# Substitutions in a minibinder against a Bacteroidales lipocalin-like protein

The target is a lipocalin-like domain-containing protein from Bacteroidales.

Target sequence: MLSSTACSSDDETEKSEAFDYETTFLAHEWQISALYQRVGSIFIDVKEAPLFCSFTSDAISFSETTEVNHFDEGGKITQTTTEIIPCGHYTYLIKENKIQIDNQIFTITDNNGTLVLQNEDWKLVLVEK

Starting minibinder: MTFEEAARRFPRAMRRLMDELMRLTGMSEEELERELRYIFDNSENPLNKQLLKRVMRYAREEQ

Co-folded model of the target and the binder:
Amino acid sequence: MLSSTACSSDDETEKSEAFDYETTFLAHEWQISALYQRVGSIFIDVKEAPLFCSFTSDAISFSETTEVNHFDEGGKITQTTTEIIPCGHYTYLIKENKIQIDNQIFTITDNNGTLVLQNEDWKLVLVEK
Amino acid sequence: MTFEEAARRFPRAMRRLMDELMRLTGMSEEELERELRYIFDNSENPLNKQLLKRVMRYAREEQ
């Protein structure tokens, strides 16, 4: 017998079928594993240093990797460490498969947990950190 | 740092970047300079900072 034969009614009540990107964004911290910028007619790999982002309910925060020198009393470098520091903080708005970050709108594509944000000028590939 | 400032401080590194991008894109130097000037002059954006970091790496490699 078709027991949960009500499967069709479930579709009717579950409207936002695959567009719950906010939950996905909030569930993880993200590494921007690839960053492309359009130069002329092609997208160029422009990522130079590790870049990260994270989400709260109303903001996206970016951080970047940088080197920090530590000095002794004589002004000589005694240690260089790699630090992750904040480098941007923006509001965002998600509607369906689009995310607006500041003044840029990206289309979101989900490739098995890897998220791609792309518009005419940029392509960002986000992987779980 | 603006494009003009970076080109002045790191002329060989910038030349290396320009040559690489011209080869990849097929753009003339003049066309590419216009686009890079826009990119560098908005370097406060974290996404745009990456090319400046690449110039800085190229400059370090020359030492």

All structures and binding effects described here are inferred by computation, not observed experimentally.

## 1. R54E

With R54E in place, the binder is predicted to bind far worse. Arg54, in binder helix 4, forms a salt bridge with target Glu48 and a hydrogen bond to the backbone of target Asp45. The variant cannot be placed reliably, plausibly because glutamate brings a negative charge to an already acidic patch.

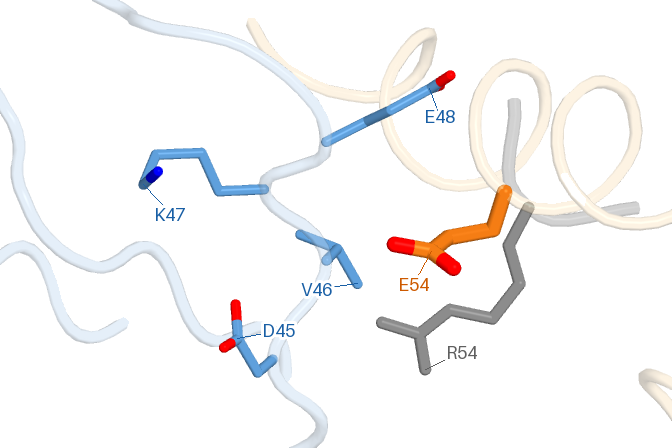
R54E beside target Asp45 and Glu48, with the old side chain gray, the new one orange and target residues blue. Only one of the repeated predictions is pictured each time, with dashes for its possible hydrogen bonds; the discussion ignores those that don't recur across predictions.

## 2. L32I+E35I+R54V+R57S

L32I+E35I+R54V+R57S falls far short of the current lead in predicted binding, and its position on the target is uncertain. Binder Arg54 and Arg57 both pair with target Glu48, which neither valine nor serine can do. Isoleucine also removes the side chain of binder Glu35, which hydrogen-bonds to the target Gly40 backbone, so responsibility cannot be assigned.

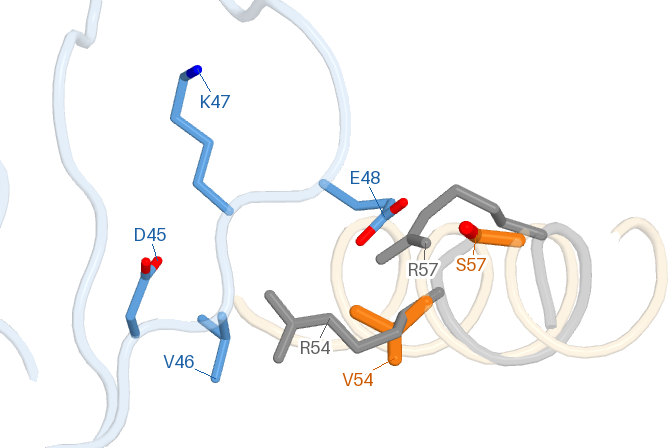
R54V and R57S, superimposed on the lead's pose, near target Asp45 and Glu48.

## 3. E35R+N45S+R54H+R57I

Under E35R+N45S+R54H+R57I, computed affinity drops sharply. No dependable complex emerges. Again both arginines facing target Glu48 are replaced, and histidine, shorter and mostly uncharged, is probably a poor stand-in. The changes at binder Glu35 and at Asn45, which only grazes target Tyr90, may also contribute.

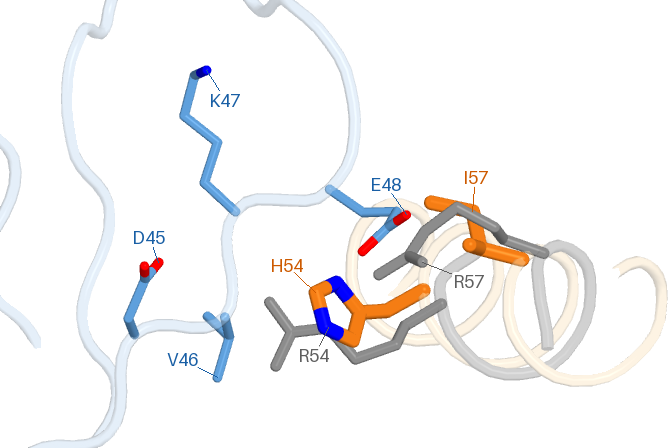
R54H and R57I, overlaid on the lead's pose, near target Asp45 and Glu48.

## 4. P46D+L47I+N48R+K53R

Introducing P46D+L47I+N48R+K53R gives much looser predicted binding. In the lead, binder Pro46 rests against target Phe62, Cys87 and Tyr90, Leu47 against Leu35, Trp122 and Leu124, and Asn48 against Trp122. Placing charged groups on this largely nonpolar surface may explain why no credible binding mode is found, although no substitution is isolated.

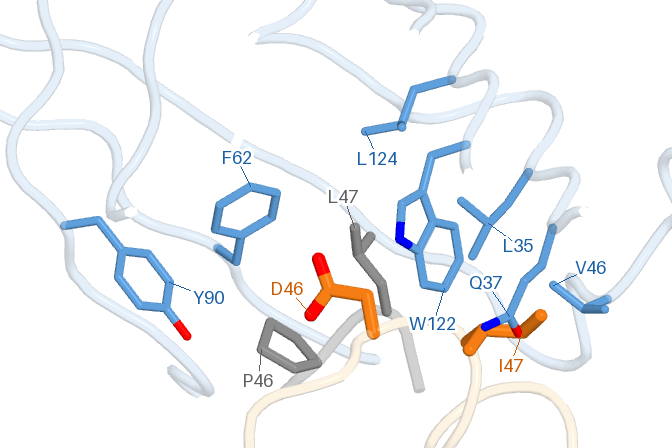
L47I and P46D, superimposed on the lead's pose, with target Leu35, Phe62, Tyr90 and Trp122.

## 5. L24Q

L24Q is predicted to leave binding essentially unchanged. Leu24, in binder helix 2, lies against target Ile44, and glutamine keeps that contact, presumably through its methylene groups. The position appears not to need a wholly hydrophobic residue. The starting design remains the lead.

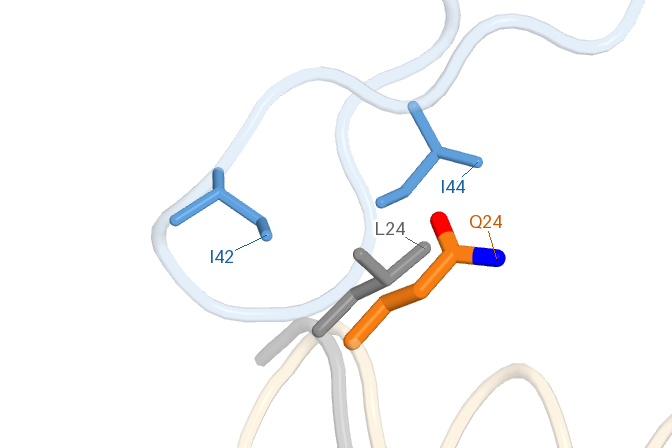
L24Q beside target Ile42 and Ile44.

## 6. Y38V

With Y38V, the binder is expected to bind the target better. Neither tyrosine nor valine at this helix 3 position makes lasting contact with the target, so the interface does not explain the gain. An effect on the binder's own packing is possible. This variant becomes the current lead.

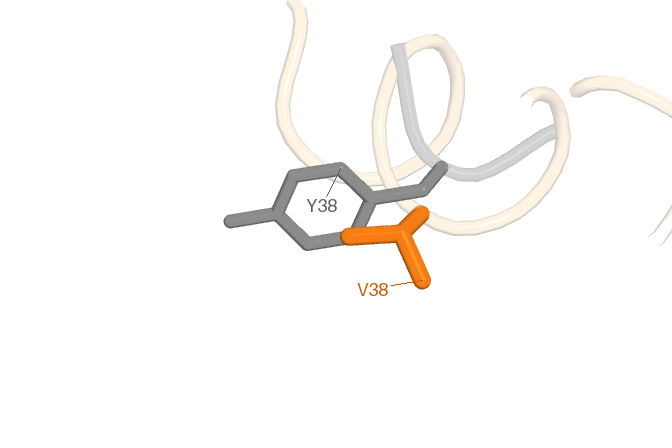
Y38V, with no target residue near enough to be drawn.

## 7. L32R+E35Q+L47F+R57F

L32R+E35Q+L47F+R57F greatly underperforms the current lead in prediction and yields no trustworthy complex. Phenylalanine may crowd the site of binder Leu47 among target Leu35, Trp122 and Leu124, and at position 57 it cannot form the salt bridge to target Glu48. These effects cannot be separated from those of the helix 3 substitutions.

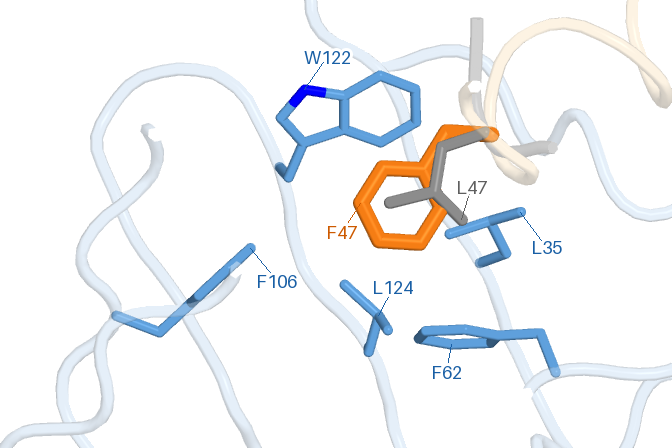
L47F among target Leu35, Phe62, Trp122 and Leu124.

## 8. R54V

Under R54V, predicted affinity declines. Valine still touches target Glu48, but the salt bridge and the hydrogen bond to the target Asp45 backbone disappear. Arginine's polar interactions therefore seem to matter beyond simple packing. Unlike the earlier glutamate variant, this one keeps a defined pose, suggesting that losing the charge is less disruptive than reversing it.

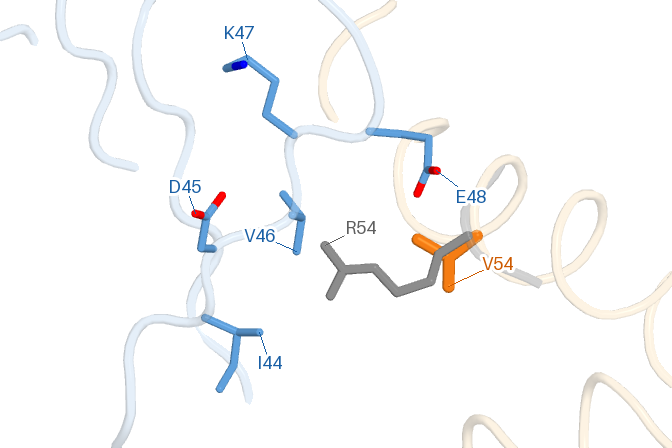
R54V alongside target Asp45, Val46 and Glu48.

## 9. E35H

Introducing E35H leaves modelled binding about level. Binder residue 35 trades its hydrogen bond to the target Gly40 backbone for packing against target Val39. Nearby, binder Thr25 gains contact with target Ile44 as Leu21 loses it. The exchanges appear to balance, and the lead is retained.

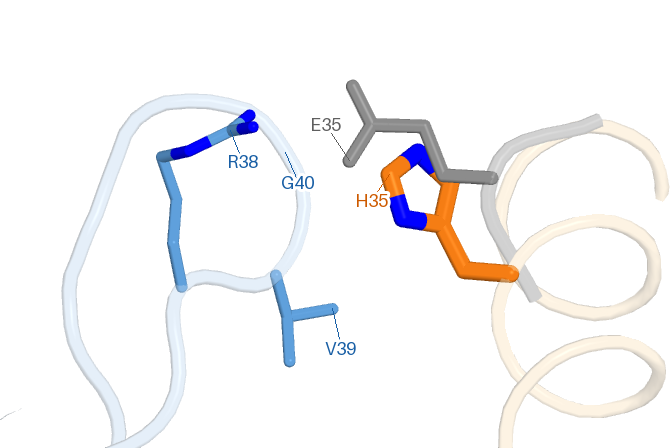
E35H next to target Val39 and Gly40.

## 10. A7L+V38F+K49A+L52A

A7L+V38F+K49A+L52A produces no clear change in predicted binding. Of these binder positions, only Lys49 steadily engages the target, through a salt bridge to Glu64 that alanine removes. That pairing seems dispensable here, perhaps because binder Lys53 also reaches Glu64, although compensation by the other substitutions is possible. The variant is not adopted.

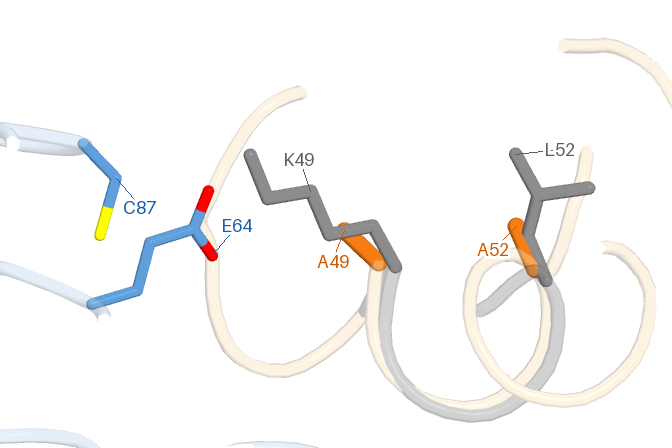
K49A and L52A near target Glu64 and Cys87.

## 11. D19N+L24Q+E35H+K53I

With D19N+L24Q+E35H+K53I, the binder is predicted to bind better. Ile53 gives up lysine's salt bridge to target Glu64 but packs against target Glu48 and Ala49, while binder Lys49 now lies against Glu64 as well as pairing with it. Binder Gln24 and His35 contact target Ile44 and Val39, respectively, and Asn19 has no stable partner on the target.

L24Q and E35H are each about neutral alone, which points toward K53I, D19N or a combined effect without distinguishing them. All four are carried forward in the new lead.

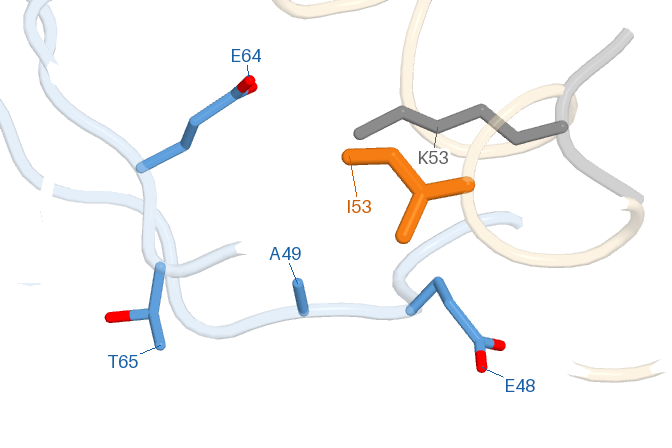
K53I with target Glu48, Ala49, Glu64 and Thr65.

## 12. T25R

T25R ranks far below the current lead in predicted binding. Thr25, in binder helix 2, nestles among target Val39, Ile42 and Ile44. Arginine adds a hydrogen bond to the target Phe43 backbone but loses Val39, and binder Gln24 parts from Ile44. A long, charged side chain probably fits this nonpolar patch poorly, despite the added contacts around it.

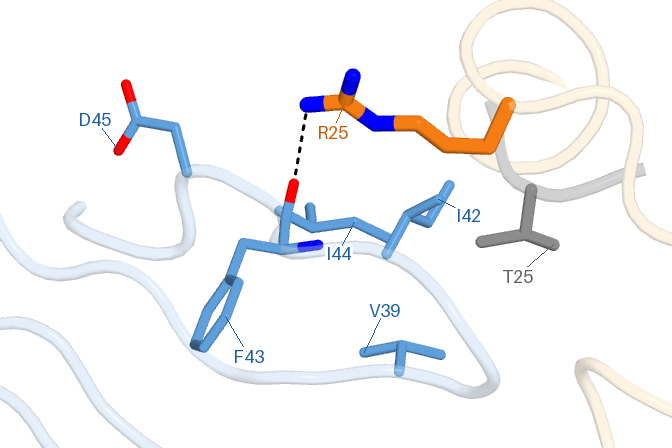
T25R beside target Val39, Ile42, Phe43 and Ile44.

## 13. Q24Y+H35Q+P46K+L47I

Under Q24Y+H35Q+P46K+L47I, expected affinity falls steeply, and the binder has no well-defined placement. As in variant 4, a charged residue replaces binder Pro46 while Leu47 becomes β-branched. The recurrence suggests that this hydrophobic pair is sensitive, but it does not show which change matters or exclude positions 24 and 35.

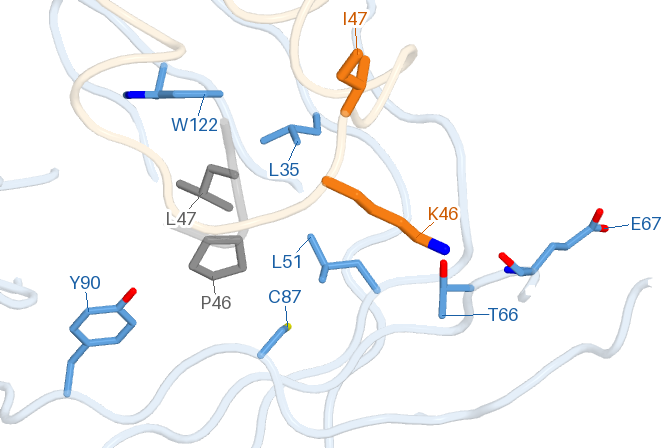
P46K and L47I, overlaid on the lead's pose, with target Leu35, Cys87, Tyr90 and Trp122.

## 14. T2S+S43T+Q50R+I53V

Introducing T2S+S43T+Q50R+I53V loosens modelled binding considerably. Gln50, in binder helix 4, hydrogen-bonds to the backbone of target Glu48 and Ala49. Arginine abandons these bonds for a salt bridge to target Glu64, while the shorter Val53 no longer reaches Ala49. Binder positions 2 and 43 make no sustained target contact. Weaker anchoring on this target loop is a likely cause, though binder Thr25 and His35 also lose packing.

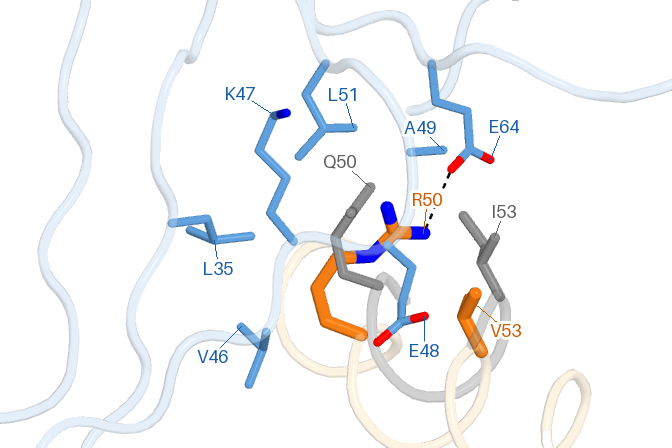
Q50R and I53V near target Glu48, Ala49 and Glu64.

## 15. Q50Y

Q50Y is predicted to weaken binding severely, leaving no reliable pose. This single substitution isolates binder Gln50, which packs against target Leu35 and Glu48 while bonding to the loop backbone. A bulky, rigid ring probably cannot reproduce the fit and hydrogen-bond geometry of the flexible amide.

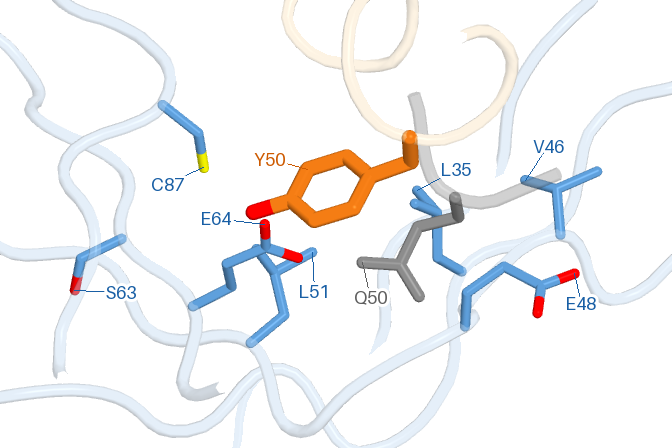
Q50Y among target Leu35, Val46, Glu48 and Leu51.

## 16. L21Q+T25V+E44I+L47F

With L21Q+T25V+E44I+L47F, the binder is expected to bind much worse. Binder Phe47 keeps leucine's partners and adds target Phe62, and Gln21 settles against target Ile44. However, Val25 loses target Val39, Ile44 of the binder loses glutamate's faint contacts, and binder Asn48 no longer hydrogen-bonds to target Gln37. The larger ring may displace its neighbors, but the substitutions cannot be judged separately.

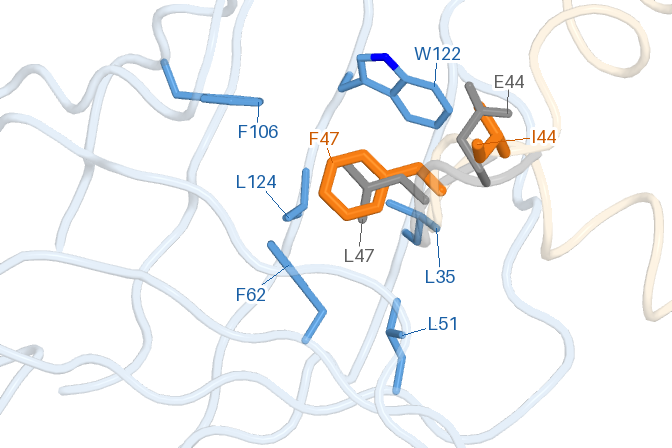
L47F and E44I, with target Leu35, Phe62, Trp122 and Leu124.

## 17. Q24L+H35A+P46F+Q50R

Q24L+H35A+P46F+Q50R underperforms the current lead in predicted binding. Binder Phe46 retains proline's partners, reaches target Leu51 and forms a backbone hydrogen bond to target Tyr90, while Leu24 stays on target Ile44. Arg50 again exchanges its bonds to the target backbone for Glu64, and Ala35 loses target Val39. The preserved pose suggests that position 46 accommodates a nonpolar ring, although any benefit is unproven.

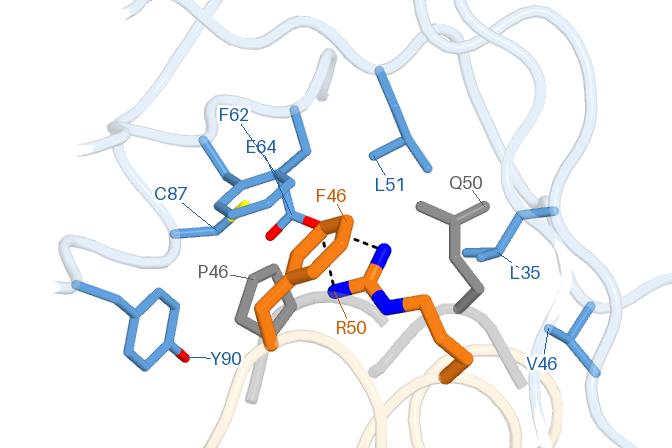
Q50R and P46F near target Leu51, Phe62, Glu64 and Tyr90.

## 18. I39Y

Under I39Y, computed affinity falls markedly. Ile39, in binder helix 3, packs against target Gln37. Tyrosine keeps this contact and adds target Trp122, while binder Gln24 loses target Ile44. These modest changes hardly account for so large a penalty, though the ring may wedge the surfaces apart.

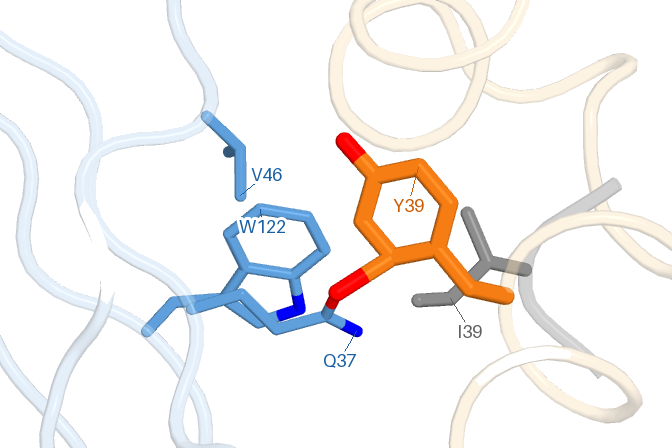
I39Y beside target Gln37, Val46 and Trp122.

## What the target asks of a binder

The best design is variant 11, which carries D19N+L24Q+E35H+Y38V+K53I. Its complex is modelled with confidence, and it is predicted to bind far better than the starting design.

Final sequence: MTFEEAARRFPRAMRRLMNELMRQTGMSEEELERHLRVIFDNSENPLNKQLLIRVMRYAREEQ

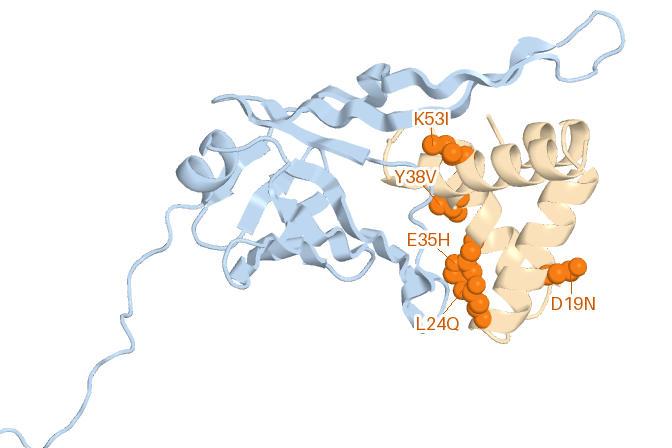
The final complex, with the target pale blue, the binder pale orange and side chains differing from the start as orange spheres.

The predictions favor a binder that grips the target loop from Asp45 to Ala49. Binder Gln50 supplies an amide for backbone hydrogen bonds, and Arg54 both bonds to the backbone and pairs with target Glu48. Single substitutions support both positions. Binder Arg57 and Ile53 also contact this loop, though neither is tested alone, and salt bridges to target Glu64 appear less important.

The predictions also favor compact side chains elsewhere in the interface. Binder Pro46 and Leu47 cover the hydrophobic surface around target Leu35, Phe62, Tyr90 and Trp122, with Asn48 and Ile39 meeting target Gln37. Binder Thr25 fits among target Val39, Ile42 and Ile44. Position 24 accepts leucine or glutamine and position 35 glutamate or histidine, while valine is preferred to tyrosine at 38 for reasons the contacts do not reveal.

The changes to avoid are an acidic or small nonpolar residue at binder position 54, tyrosine at 39 or 50, and arginine at 25. Charge at 46, arginine at 50 and replacement of Leu47 are also suspect, on the weaker evidence of combined variants. Reaching an additional target residue does not by itself improve predicted binding.